User: The target is an Lrp/AsnC family transcriptional regulator from Sphingorhabdus sp., and the starting design is an 88-residue minibinder.

Target: MDQLDDFDRAILTIIQEDATLAYADIGERVNLSASATLRRVQRMKENGTIIATRAILEPERVGQLLTILVEVSLENEHAATLEGTKRALIDDPQVLQCYYVTGDADLFVILAMPNMSSYKAFTDCHFLGNANIKKFKTSVVMDCVKRTTAYLL

Starting design: SEEERKKEAAKQKAQKLLDQANDLLAKLYEKGNDDEVKEAMKAALLLALLLVDAIQNPDKVTKEKADKMAKDVEEIKKTYDKIDKENN

Co-folded model of the target and the binder:
Amino acid sequence: MDQLDDFDRAILTIIQEDATLAYADIGERVNLSASATLRRVQRMKENGTIIATRAILEPERVGQLLTILVEVSLENEHAATLEGTKRALIDDPQVLQCYYVTGDADLFVILAMPNMSSYKAFTDCHFLGNANIKKFKTSVVMDCVKRTTAYLL
Amino acid sequence: SEEERKKEAAKQKAQKLLDQANDLLAKLYEKGNDDEVKEAMKAALLLALLLVDAIQNPDKVTKEKADKMAKDVEEIKKTYDKIDKENN
């Protein structure tokens, strides 16, 4: 991993909050010229530190009323079978995040859904009738207390 | 077979209840975050999960469980109507 200096960290802190700012404005805040700021941002894009720029949406304003957390236990974790299960979840756009984890469960899946019928269809597709799924545990989010994409830097 | 027709009828009944629960959830989301709304939301979400399970495992659904789920949908509807009338 390339090392970040204090200027890089200050730039990233600003960009995580508002990626629409001009490089001159970012540079003014961090005591760099616009050109120096540009070079640093371009380097961080090229080396994979900045992987994407995306809009953040309010889910309920786009009809995604439910966030659902699913703990999945697998029957076996053989590489080919595990990779197939992971691939199916990667390819489903309803899956926001999927983690292969330590602990009792093997996968931790985070979904966005418009309603519980959509969730039922998801479980029909991915979990029911799948011999490698030992069990799954569903938790529906009652209140999003905090959800951020910004890291402390 | 008659057993498969009974399973399909039970699934369709549970699906109708799930549709009603989904509608109540959408309406409750519009009412804000006070404790009364949050409690109704929790009841509706837990009921929706039971209904999904009932649709997926109709053999495990007794008449008593089916009747209770239908009653619970009606109770949540009454709670929503109270919340909506109180204008809070």

How does the binder sit?

Reply: All structures and binding effects here come from computation rather than experiment. On binder helix 1, L18 rests against target S117, and Y29 against target L65. Binder N22 touches target N115 and hydrogen-bonds to S117 and the backbone of M116.

Along helix 2, binder K42 meets target M142, and L45 meets target V140. Binder A48, L49 and V52 surround target M116, with L49 also reaching target T138 and V140. Binder V52, I55 and Q56 lie against target K120, and Q56 also touches target L128 and hydrogen-bonds to T123 and D124. This design is the baseline until a mutant improves on it.

User: What happens with L18->F in helix 1 and M41->Q in helix 2?

Reply: The pair is predicted to be deleterious. L18 sits against target S117 and M41 grazes target M142, but the mutant cannot be placed reliably. Without new contacts to compare or separate swaps, the cause is unclear.

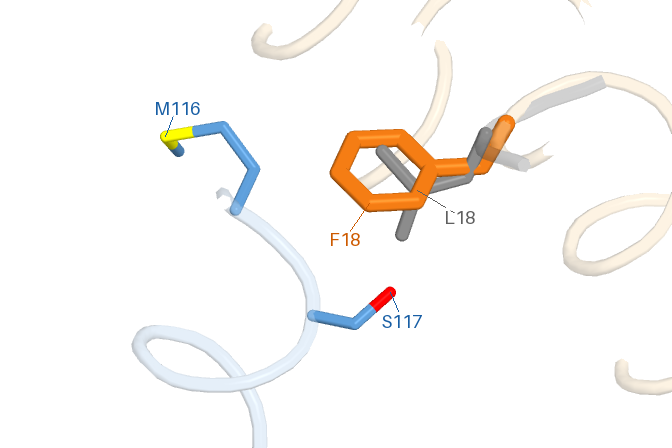
L18->F laid onto the earlier design's pose, with the old side chain gray, the new one orange, and target M116 and S117 blue. Here and below, any dashes link polar atoms that lie close in one sampled model; a bond that most other predictions lack is treated as absent in the text.

User: And K38->R with A48->Q, both in helix 2?

Reply: This mutant is also predicted to be deleterious. K38 only brushes target M142, while A48 lies against target M116. The new pose is uncertain. Glutamine might crowd M116, though either swap could be responsible.

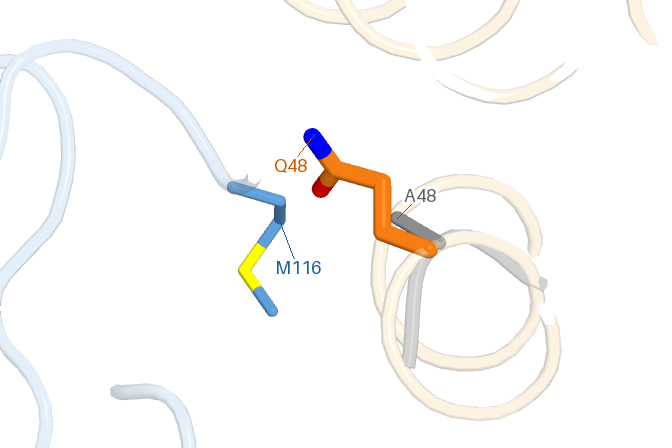
A48->Q laid onto the earlier design's pose, beside target M116.

User: What about Q56->M, further along helix 2?

Reply: The prediction is deleterious, with no dependable pose. Methionine is similar in length to glutamine but lacks its amide, so the likely cost is the hydrogen bonding to target T123 and D124.

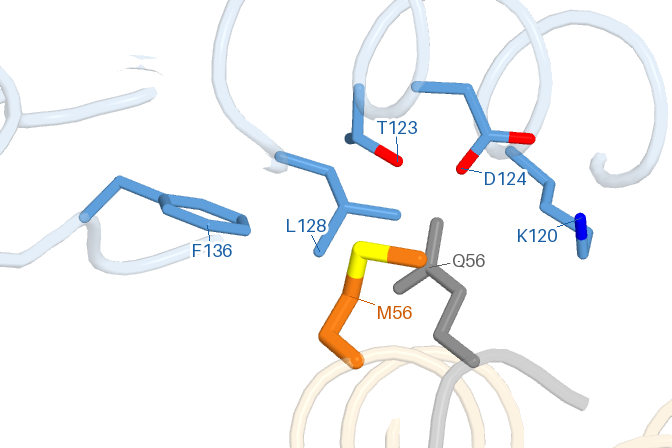
Q56->M with target K120, T123, D124 and L128.

User: How do M41->S and L49->I fare?

Reply: Together they are predicted to be deleterious. M41 is peripheral, whereas L49 nestles among target M116, T138 and V140. Isoleucine branches nearer the backbone and may fit there less well, but the mutant's placement is unresolved and neither swap is isolated.

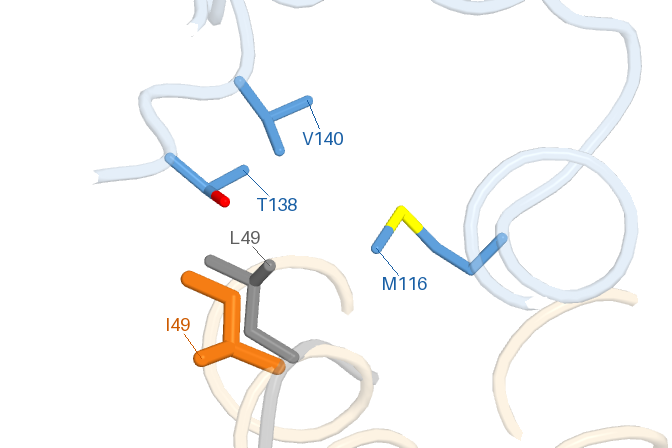
L49->I laid onto the earlier design's pose, near target M116, T138 and V140.

User: What does L18->V with L45->M do?

Reply: It is predicted to be deleterious, and no clear binding arrangement emerges. Valine shortens the side chain facing target S117, and methionine puts a more flexible one beside target V140. Either might loosen the packing.

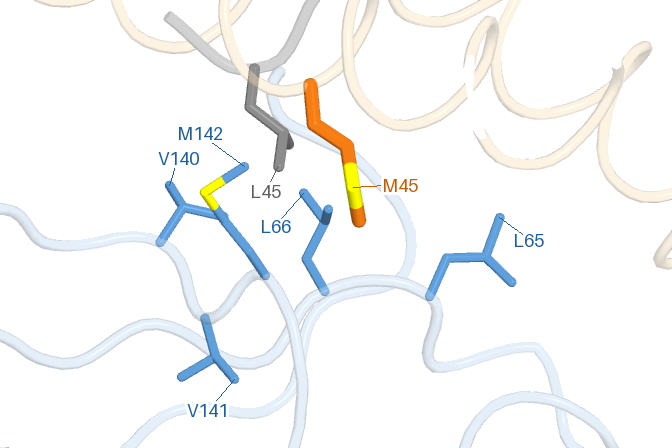
L45->M with target L65, L66, V140 and M142.

User: And Q56->N?

Reply: This swap is predicted to be deleterious. Asparagine keeps the amide but is one carbon shorter, so it may struggle to reach target T123 and D124. The pose is too uncertain to confirm that.

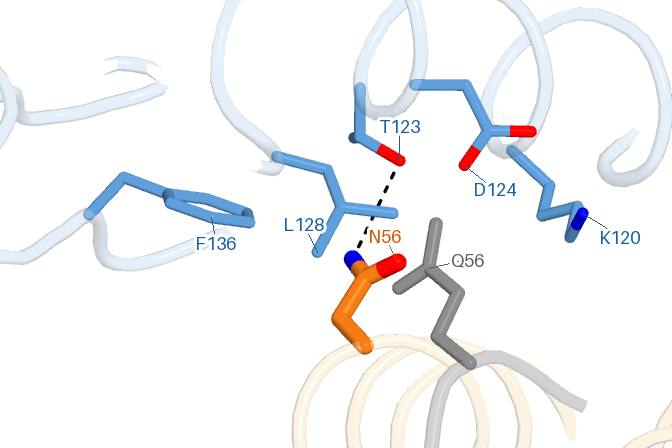
Q56->N near target K120, T123, D124 and L128.

User: What about L18->V with Q56->D?

Reply: The combination is predicted to be deleterious, again without a trustworthy pose. Aspartate puts a shorter, negative side chain where glutamine bonds to target T123 and the acidic D124. Repulsion is plausible, although valine could also lose contact with target S117.

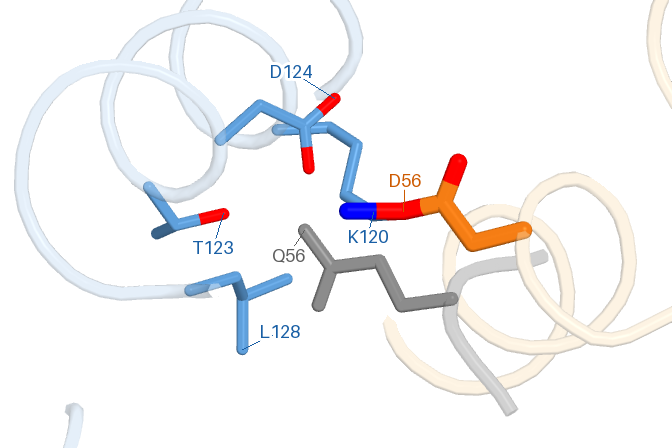
Q56->D with target K120, T123, D124 and L128.

User: How does L45->R compare?

Reply: It comes out as deleterious in the predictions, so the starting design remains the baseline. Leucine offers target V140 a nonpolar partner, and a charged arginine probably suits that surface poorly. Where it would settle is unclear.

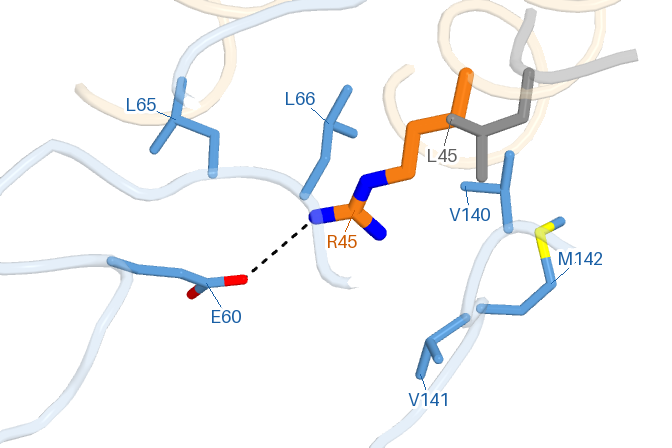
L45->R among target E60, L65, L66, V140 and M142.

User: What about N22->D in helix 1, with M41->Q?

Reply: This mutant is predicted to be strongly beneficial, and both swaps enter the baseline. D22 keeps asparagine's contacts, adds packing against target M116, and now hydrogen-bonds to the backbone of target S117 as well. A carboxylate can accept hydrogen bonds through both oxygens, which should suit neighbouring backbone NH groups.

Q41 gives up methionine's faint touch on target M142 and finds no lasting partner. The contacts point toward D22, but this pair alone cannot assign the credit.

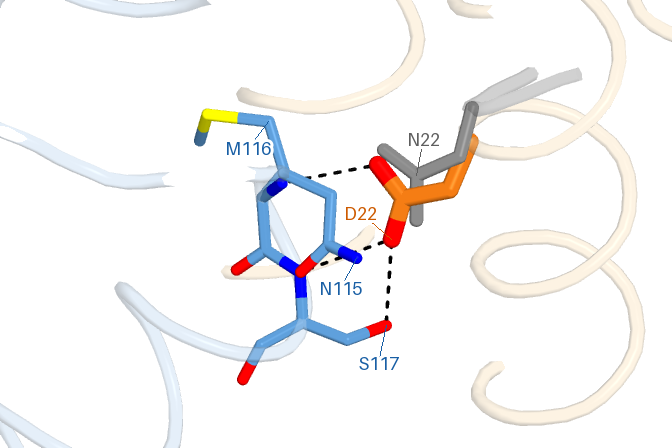
N22->D beside target N115, M116 and S117.

User: From there, what do D19->K and D22->E do?

Reply: They are predicted to be strongly deleterious. In the baseline, D19 on helix 1 hydrogen-bonds to target S117, and D22 holds the backbone of target M116 and S117. The mutant has no well-defined pose. Reversing the charge at 19 or lengthening the side chain at 22 could each upset this network.

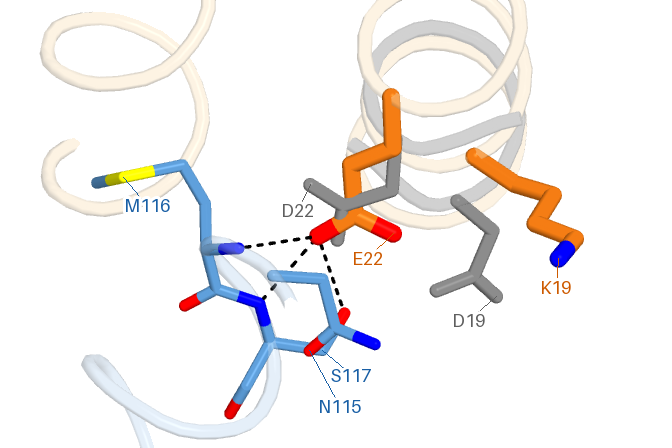
D19->K and D22->E with target N115, M116 and S117.

User: And A48->L?

Reply: Leucine here is predicted to be deleterious. It contacts target M116 as alanine does, and binder L18 even gains contact with that methionine, so the contacts don't explain the result. Taken with the earlier mutant containing Q48, it suggests that this position prefers a small residue.

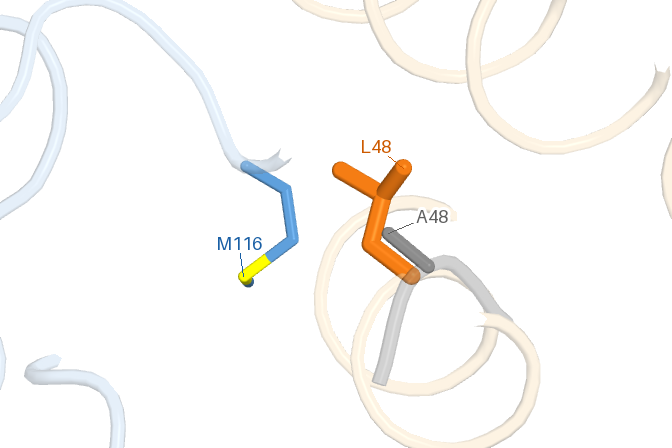
A48->L beside target M116.

User: What does L18->F do on this baseline?

Reply: The swap is predicted to be beneficial and is carried forward. Leucine touches only target S117, whereas the ring spreads across target M116, S117 and K120, probably giving broader packing. Elsewhere, binder L49 gains contact with target Y119, and D22 loses contact with target N115.

This design differs from the earlier L18->F, M41->Q mutant only in having D22 instead of N22. That isolates aspartate's predicted advantage in this setting, and shows that a swap from a deleterious pair can help in another context.

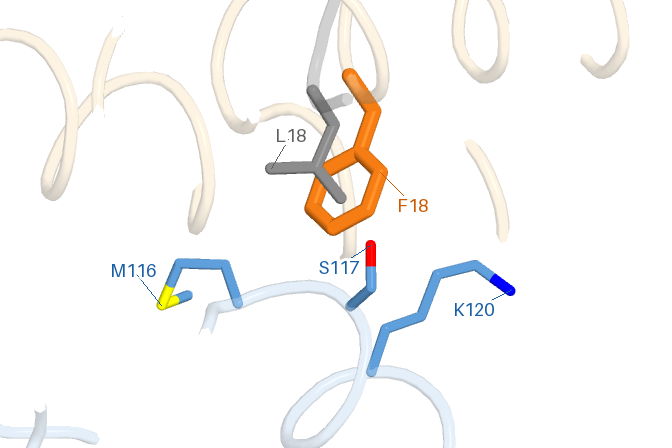
L18->F with target M116, S117 and K120.

User: How does Q56->M fare with F18, D22 and Q41 in place?

Reply: Here it is predicted to be strongly deleterious. Q56 hydrogen-bonds to target T123 and D124 and leans on L128, while the methionine version cannot be positioned with confidence. The changes on helix 1 apparently do not make up for losing this polar anchor.

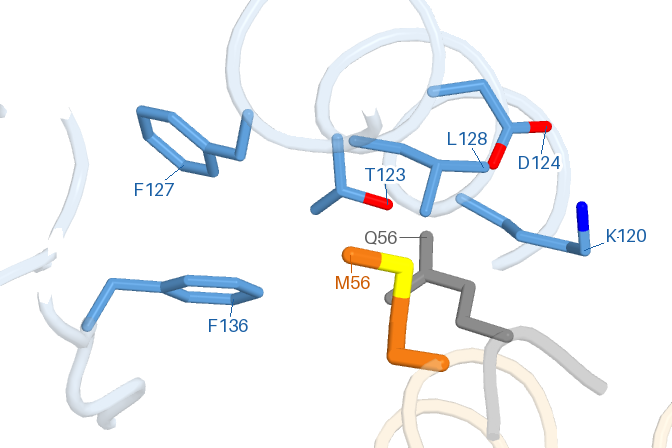
Q56->M among target T123, D124, F127, L128 and F136.

User: And Q56->E?

Reply: Glutamate is predicted to be strongly deleterious too. It still touches target L128 but loses the hydrogen bonds to T123 and D124. Although it has glutamine's reach, its carboxylate cannot donate a hydrogen bond and probably repels D124.

The losses spread: binder D22 no longer bonds to the backbone of target S117, L49 parts from target Y119, and V52 from target K120.

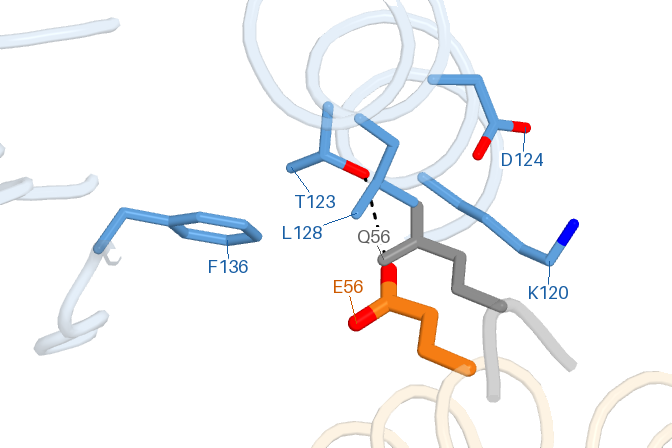
Q56->E near target K120, T123, D124 and L128.

User: What about V52->I in helix 2?

Reply: This one is predicted to be beneficial and joins the baseline. Isoleucine keeps valine's contact with target K120 and also reaches target Y119. Its extra carbon plausibly fills space beside the tyrosine.

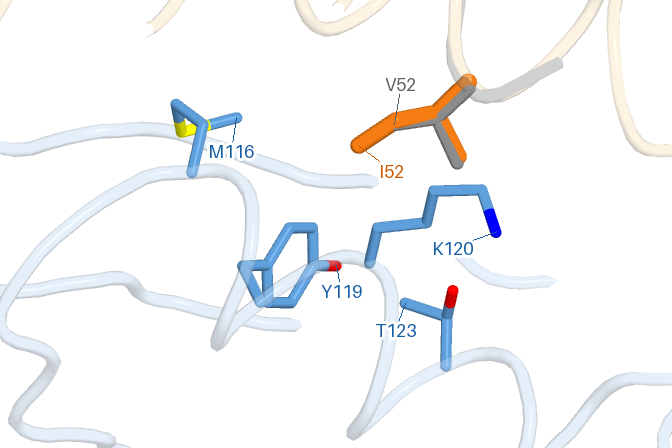
V52->I with target M116, Y119, K120 and T123.

User: And D22->N with Q56->N?

Reply: The pair is predicted to be strongly deleterious, so the baseline stands. N22 still hydrogen-bonds to target S117, but loses the backbone bonds to M116 and S117 and the packing against M116. N56 touches target L128 without bonding to T123 or D124, and binder I52 loses target Y119. Both swaps probably contribute, given the earlier comparisons at each position.

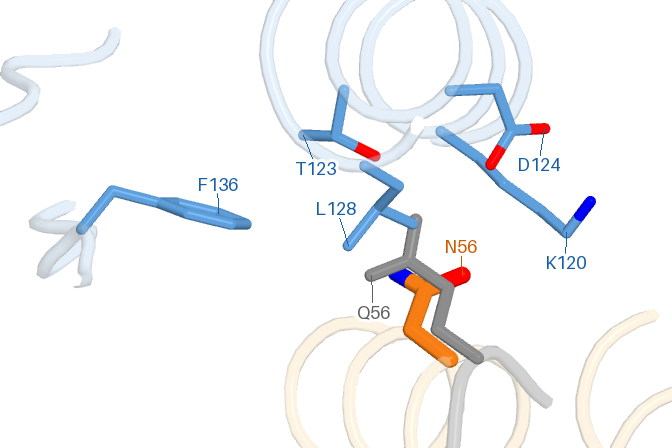
Q56->N beside target K120, T123, D124 and L128.

User: Which design is best overall, and what does this target want?

Reply: The best carries L18->F, N22->D, M41->Q and V52->I. Together they are predicted to be strongly beneficial relative to the start, with a confidently modelled interface.

Final design: SEEERKKEAAKQKAQKLFDQADDLLAKLYEKGNDDEVKEAQKAALLLALLLIDAIQNPDKVTKEKADKMAKDVEEIKKTYDKIDKENN

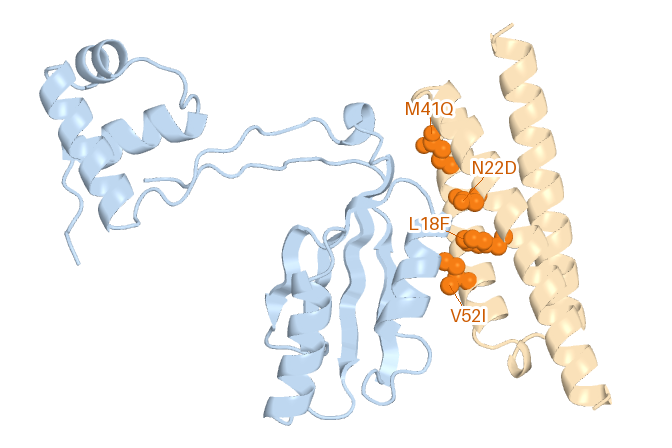
The whole final complex, with the target pale blue, the binder pale orange, and side chains that differ from the start as orange spheres.

The predictions favor polar anchors flanking a nonpolar core. Binder position 22 wants aspartate against the backbone of target M116 and S117. Position 56 wants glutamine, whose length and amide appear to suit target T123 and D124.

Between them, the predictions favor an aromatic F18 over target M116, S117 and K120, and isoleucine at 52 against target Y119 and K120. They also support keeping a small A48 beside target M116, and leucines at 45 and 49 over the patch formed by target M116, T138 and V140, though the evidence for L49 comes only from a paired swap. Position 41 seems to need no steady contact.

The changes to avoid are extra bulk at 48, arginine at 45, and a shorter, acidic or nonpolar replacement for Q56. Asparagine at 22 is also disfavored, as is combining D19->K with D22->E.